Designing a nanobody against an NgoFVII B3-like domain protein

The target is the bacterial restriction endonuclease type II NgoFVII C-terminal B3-like DNA-binding domain-containing protein.

Target sequence: MAQSGDVYNIEIKEVHMNWGTKRQTQNRESVAGEGYIPIPAQKAKLFDIFNSNALKSTNPKTSEKLGVNLFDCYDQNGFVGKVKATGTSQAGDVYAKQFSGSGNLKLIGTWFQKNNISAGDWIEVSWINATQIFIKKI

Starting nanobody, numbered sequentially: EVQLVESGGGLVQPGRSLTLSCAASGFIIEDQLMGWYRQAPGKQRELVAAIIVGITSYADSVKGRFTISRDNAKNSIYLQMNSLRPEDTALYYCAALKHIFKNESYWGQGTQVTVSS

Backbone model:
Amino acid sequence: MAQSGDVYNIEIKEVHMNWGTKRQTQNRESVAGEGYIPIPAQKAKLFDIFNSNALKSTNPKTSEKLGVNLFDCYDQNGFVGKVKATGTSQAGDVYAKQFSGSGNLKLIGTWFQKNNISAGDWIEVSWINATQIFIKKI
Amino acid sequence: EVQLVESGGGLVQPGRSLTLSCAASGFIIEDQLMGWYRQAPGKQRELVAAIIVGITSYADSVKGRFTISRDNAKNSIYLQMNSLRPEDTALYYCAALKHIFKNESYWGQGTQVTVSS
Repeated sequence: MAQSGDVYNIEIKEVHMNWGTKRQTQNRESVAGEGYIPIPAQKAKLFDIFNSNALKSTNPKTSEKLGVNLFDCYDQNGFVGKVKATGTSQAGDVYAKQFSGSGNLKLIGTWFQKNNISAGDWIEVSWINATQIFIKKI
Repeated sequence: EVQLVESGGGLVQPGRSLTLSCAASGFIIEDQLMGWYRQAPGKQRELVAAIIVGITSYADSVKGRFTISRDNAKNSIYLQMNSLRPEDTALYYCAALKHIFKNESYWGQGTQVTVSS
């Protein structure tokens, strides 16, 4: 579980702003505002950030859990929204690969637009505590 | 030459209040994750409260009694400690927890708080 002061930096690439990488057929016609923030594999392991898709694949009672695969996300202007840590639905994918908006696929892409994020820009993700993260352009 | 200097500790009776201060120099605290930690004799250092911008976090043992705050003009953070208990007795540290310094944390020297009859 992550703790206060845990942090990573990540470069945002075009694919992270064009959400259809896993759904190749949607890439050119993707809805504006969809996007995600990648999580480095080493950091997902180090901070125990689990893949919410892996938790759902075999059991209908599996739920999203704050501090495990669900986080309240903030920036310099306040609450951004709730984000979900996800990965592939492949069996054995325990750790997450990205953050996306929980119940709102446009959350992160909208944040990129509001903060003038382009491919090549860097984002810092830091943990305020086990359930709250702070994001900023660096 | 990052420095964090705590002050405001002391001996107080249970139920009373203290305000701790931490003045930072060598960097601007406004966008930094800052925290108060404490360590009692024979115990591990524990997080008491953290702040970044206007977002705060508290240890369960102090929620509702302690308040962390920041004054950007004075480049300082504070810990208002109300309803003090003997178990709050510890050395209190100010910390800059963020990677502004390439994943390094910086710590003050600490200020002692003793809650005793």

All structures and effects on binding described here come from computational prediction, not from measurement at the bench.

Problem. The starting nanobody is our first template. Its L33, in CDR1, grazes target S4, G5, W127 and I128, while its S57, in CDR2, hydrogen-bonds to target N129. What do L33Y and S57N do?

Solution. They bring a large predicted loss, with no reliable placement on the target. The larger side chains may crowd the interface, but we cannot separate their effects.

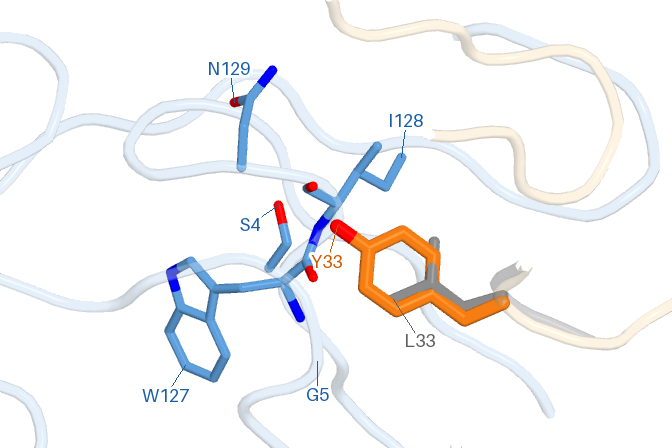
L33Y is overlaid on the template's pose near target S4, G5, W127 and I128, with the old side chain gray, the new one orange and the target blue. Dashes in these pictures mark polar contacts in a single prediction; the discussion ignores those that don't recur across predictions.

Problem. Binder I55, in CDR2, rests against target Y74, I128 and F134, whereas H99, in CDR3, has no consistent partner. How does a design with I55F and H99W fare?

Solution. The modelled interaction gets much weaker, and its geometry is uncertain. Phenylalanine may be too bulky for this hydrophobic patch, although the tryptophan could also be responsible.

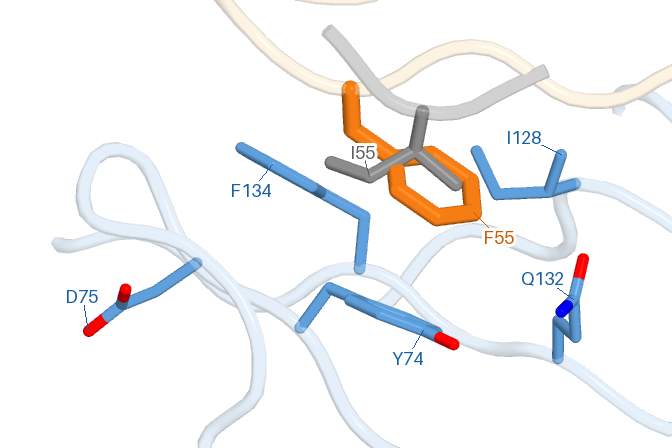
I55F is shown with target Y74, I128 and F134.

Problem. Suppose I55Y puts tyrosine at that same patch, while N103V replaces a CDR3 residue that brushes target V7. What follows?

Solution. A large predicted loss follows, leaving no trustworthy contacts to read. A ring at 55 is again a suspect, though it is not tested alone.

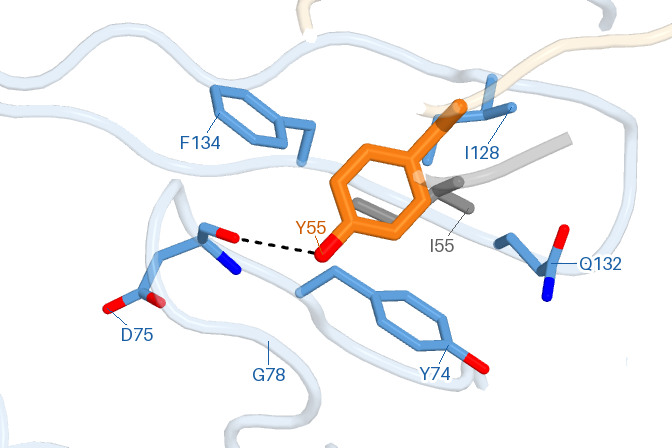
I55Y appears beside target Y74, D75, I128 and F134.

Problem. Neither H99 nor S105, both in CDR3, touches the target consistently. What happens with H99S and S105R?

Solution. This is a predicted gain, and the design becomes the template. S99 hydrogen-bonds to target E124, and R105 to the backbone of target S4. Binder L97 and N103 also settle against target V7, and the backbone of binder D31 bonds to target K136. A short hydroxyl and a far-reaching arginine plausibly each suit the distance to their partners.

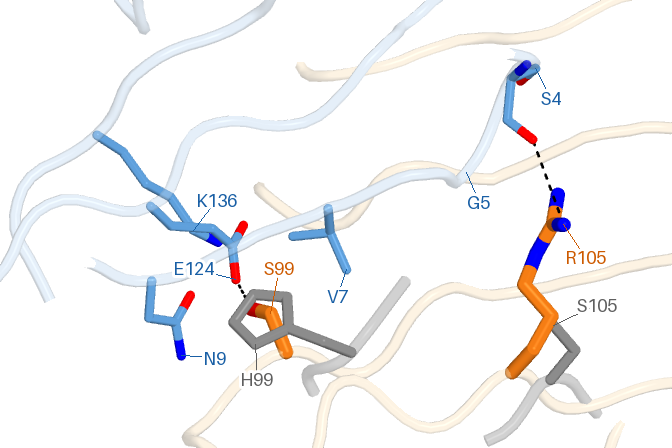
H99S and S105R are shown with target S4, V7, E124 and K136.

Problem. D31, in CDR1, now has that backbone bond to target K136, and S99 its bond to target E124. What should we expect from D31S and S99G?

Solution. The modelled interaction gets weaker. S31 only skims target K136, and G99 only skims target N9 and E124. Glycine has no hydroxyl to offer, and serine lacks the negative charge that complements lysine, so either mutation may contribute.

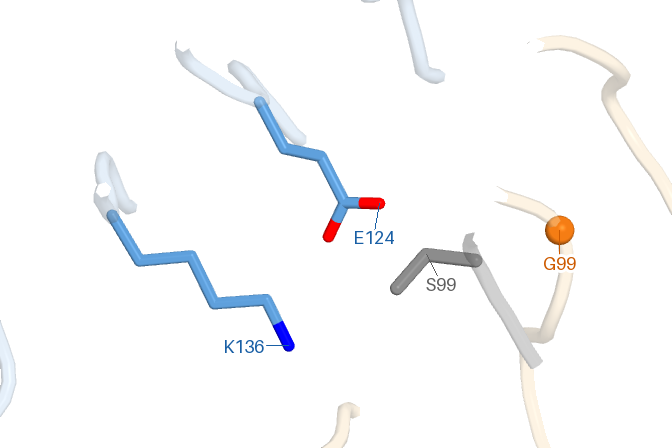
S99G is drawn with target E124 and K136.

Problem. In CDR2, V53 lies against target Q76 and F134, near I55 on its hydrophobic patch. Where do V53P and I55D take us?

Solution. They lead to a large predicted loss, without a dependable bound structure. Burying aspartate among hydrophobic groups is probably costly, and proline may distort the loop.

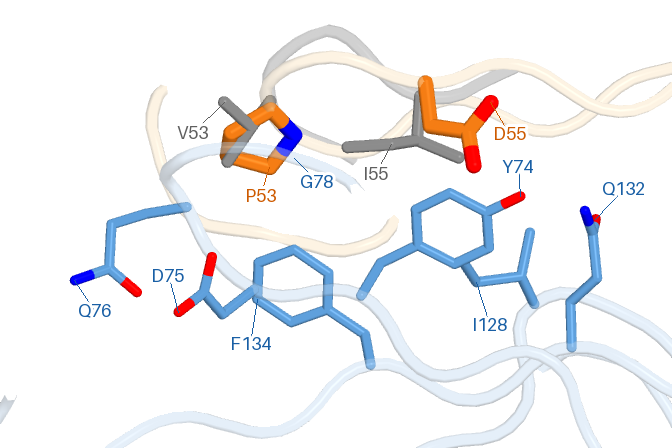
V53P and I55D are overlaid on the template's pose near target Y74, Q76, I128 and F134.

Problem. Take V53 again, on target Q76 and F134, along with R105, bonded to the backbone of target S4. What do V53W and R105H do?

Solution. The modelled interaction gets stronger, and both mutations enter the template. W53 keeps valine's partners, and binder D31 now leans on target K136. H105 hardly reaches target S4, however, and S99 loses its bond to target E124. The broad indole may cover Q76 and F134 well enough to outweigh this.

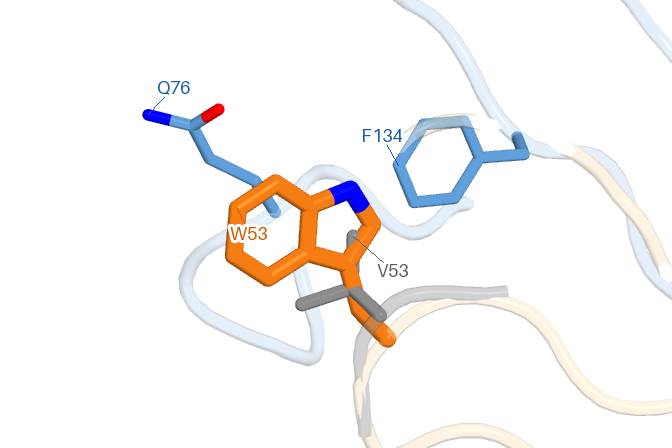
V53W is shown with target Q76 and F134.

Problem. A50, in CDR2, lightly touches target I128. K98, in CDR3, now contacts target G5 and forms a salt bridge with target D6. What comes of A50L and K98M?

Solution. The predicted loss is large, and the nanobody cannot be placed with confidence. Methionine cannot make the salt bridge, and leucine may not fit where alanine does; either could explain it.

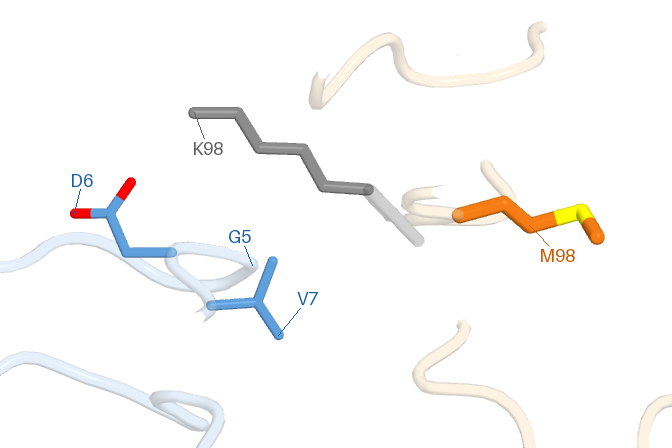
K98M is overlaid on the template's pose beside target G5, D6 and V7.

Problem. Binder D31 meets target K136 through packing, a backbone hydrogen bond and a salt bridge, while I100, in CDR3, grazes target E124. How do D31E and I100Y compare?

Solution. They give a predicted loss. E31 scarcely meets target K136, and Y100 finds no lasting partner. Glutamate keeps the charge, so side-chain length may matter at 31, though the tyrosine may share the blame.

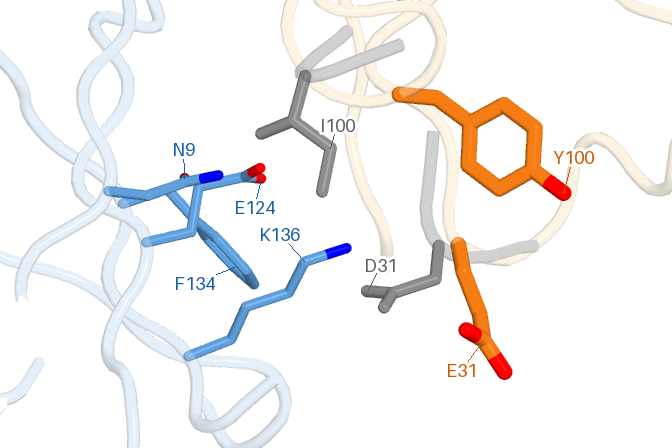
D31E and I100Y appear with target N9, E124 and K136.

Problem. Binder W53 and I55 share target F134 and between them cover target Y74, Q76 and I128. What about W53N with I55Y?

Solution. The modelled interaction becomes far weaker, with no credible pose. Asparagine gives up nonpolar surface, and tyrosine may overfill the space at 55.

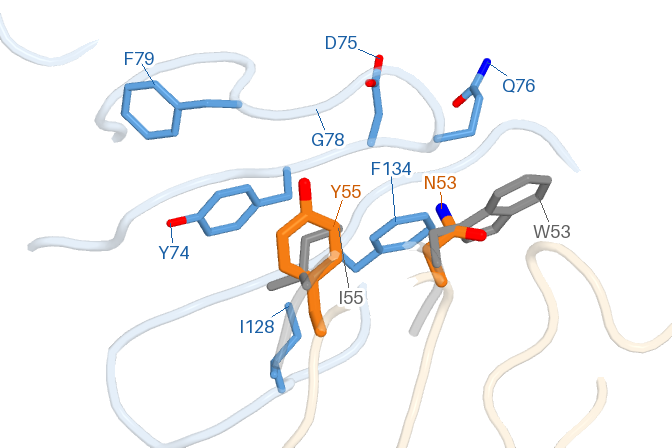
W53N and I55Y are drawn with target Y74, Q76, I128 and F134.

Problem. Return to binder L33, brushing target S4, G5, W127 and I128, and binder S57, bonded to target N129. What do L33S and S57L change?

Solution. They cause a large predicted loss, and the binding geometry is unresolved. Leucine cannot replace serine's side-chain hydrogen bond, while shrinking L33 may remove support from nearby loops.

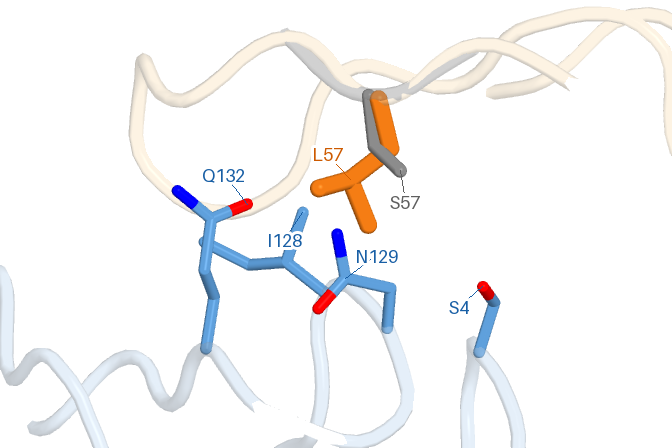
S57L is overlaid on the template's pose near target I128, N129 and Q132.

Problem. Binder I55 sits on target Y74, I128 and F134, and binder K98 pairs with target D6. How does the design respond to I55W and K98R?

Solution. Its modelled interaction weakens sharply, and no convincing complex emerges. Arginine preserves the charge, so suspicion falls mainly on the bulky ring at 55, without proof.

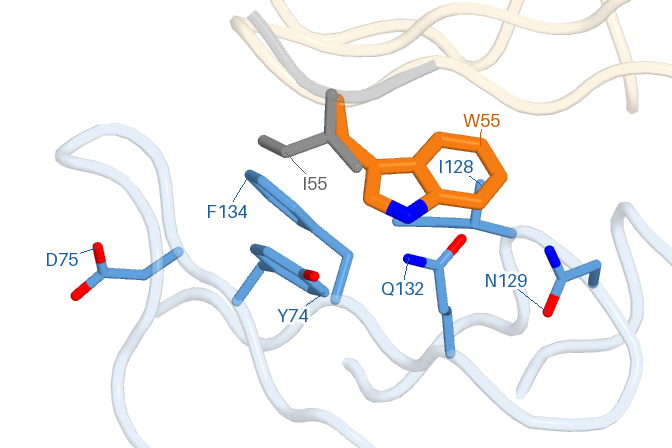
I55W is overlaid on the template's pose beside target Y74, I128 and F134.

Problem. In CDR3, I100 makes only glancing contact with target E124, as H105 does with target S4. What is the effect of I100G and H105R?

Solution. The result is a predicted gain, and this design takes over as the template. The G100 backbone hydrogen-bonds to target N9 and E124. R105 regains the backbone of target S4 and lies against target G5, while framework residues Y37 and L47 also engage S4. Removing the side chain at 100 probably lets the loop approach the target's strands, though arginine may help too.

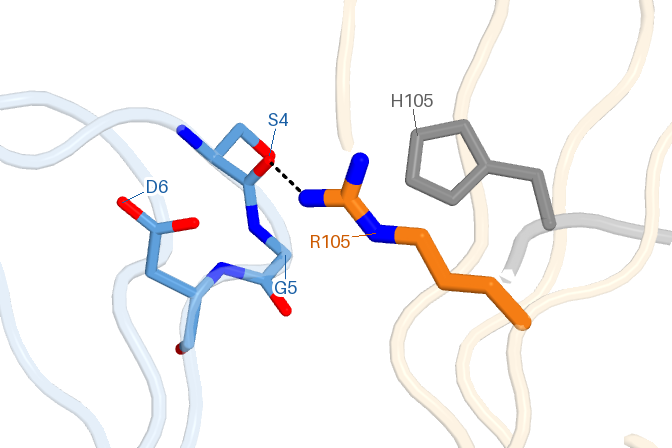
H105R is shown with target S4, G5 and D6.

Problem. Binder N103 now rests on target V7 and hydrogen-bonds to target N9 and E124, while I55 holds its usual patch. What do you expect of I55L and N103M?

Solution. Predicted binding is essentially unchanged, so the template stays. L55 keeps target Y74 and I128 but not F134, and M103 lies along target V7, Y8 and N9. New packing seems to offset lost hydrogen bonds, and leucine appears close enough to isoleucine to be tolerated.

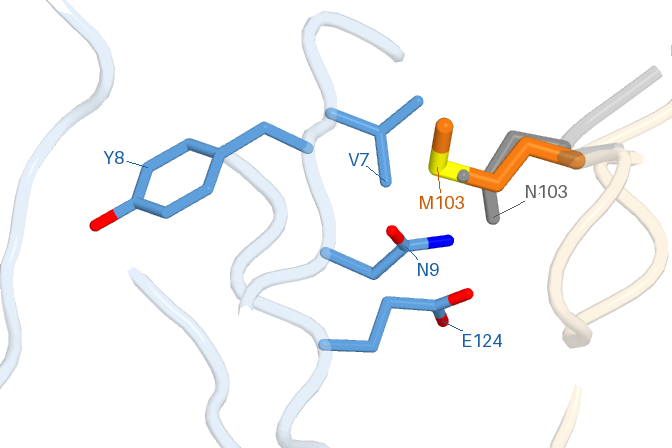
N103M appears with target V7, Y8, N9 and E124.

Problem. With binder I55 on target Y74, I128 and F134, and binder S57 bonded to target N129, what happens under I55S and S57H?

Solution. The modelled interaction gets much weaker. H57 still bonds to target N129, but S55 retains only a faint contact with target Y74. Lost hydrophobic packing is therefore the likelier cause.

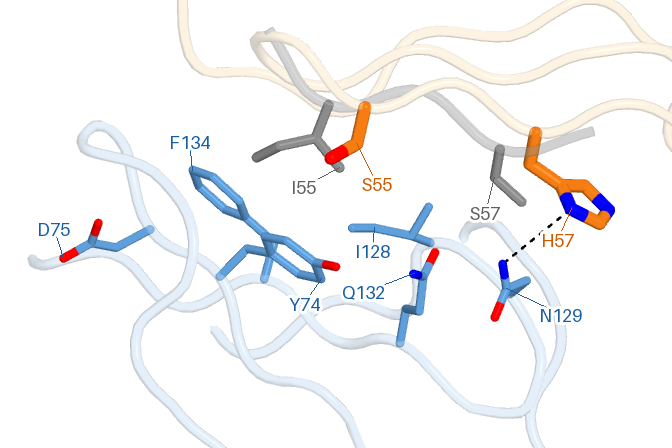
I55S and S57H are drawn with target Y74, I128, N129 and F134.

Problem. Binder S99 hydrogen-bonds to target E124 and K136, and the G100 backbone to target N9 and E124. How do S99T and G100L fare?

Solution. They produce a predicted loss. T99 has no stable partner, L100 merely grazes target E124, and binder F101 lets go of target N9 and W122. Added bulk probably pushes this stretch of CDR3 away.

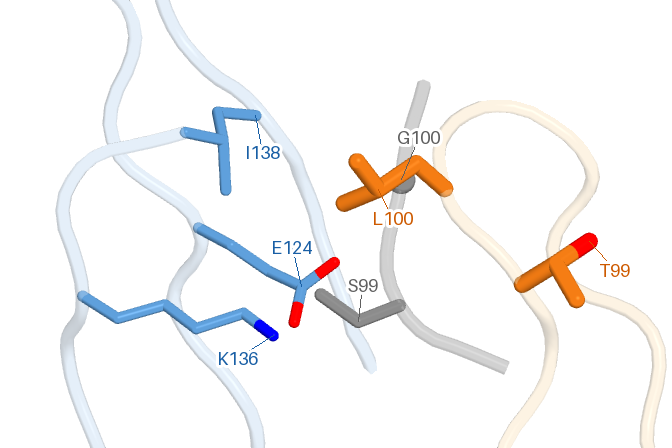
S99T and G100L are shown with target E124, K136 and I138.

The best design overall carries V53W, H99S, I100G and S105R, a large predicted gain over the start, with a confidently modelled interface.

Its sequence: EVQLVESGGGLVQPGRSLTLSCAASGFIIEDQLMGWYRQAPGKQRELVAAIIWGITSYADSVKGRFTISRDNAKNSIYLQMNSLRPEDTALYYCAALKSGFKNERYWGQGTQVTVSS

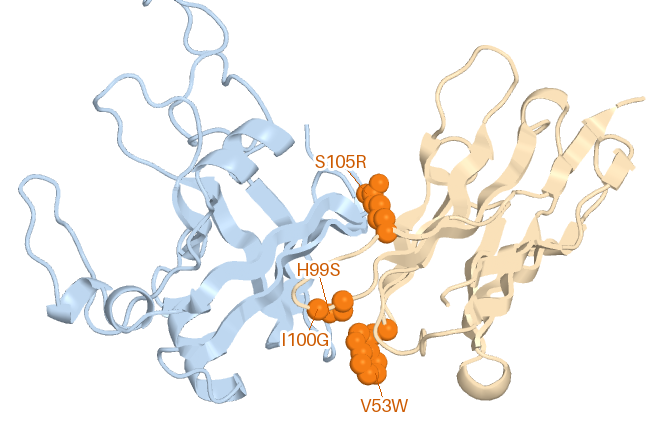
The final complex shows the target in pale blue and the binder in pale orange, with side chains that differ from the start as orange spheres.

What does this target want? The predictions favor hydrophobic CDR2 residues over target Y74, I128 and F134: isoleucine at 52, tryptophan at 53, and isoleucine or leucine at 55, with serine at 57 bonding to target N129. In CDR3 they favor small residues, S99 and G100, bonding to target N9, E124 and K136, with binder F101 against target W122 and I138. Position 103 accepts asparagine or methionine. Binder D31 pairs with target K136, and binder Y37, L47 and R105 gather around target S4, though histidine at 105 is tolerated.

The predictions disfavor designs with aromatic, charged or small polar residues at 55, extra bulk at 99 and 100, or the tested replacements of binder D31, L33, A50, S57 and K98. Because the mutations come in pairs, each preference for a single position remains an inference.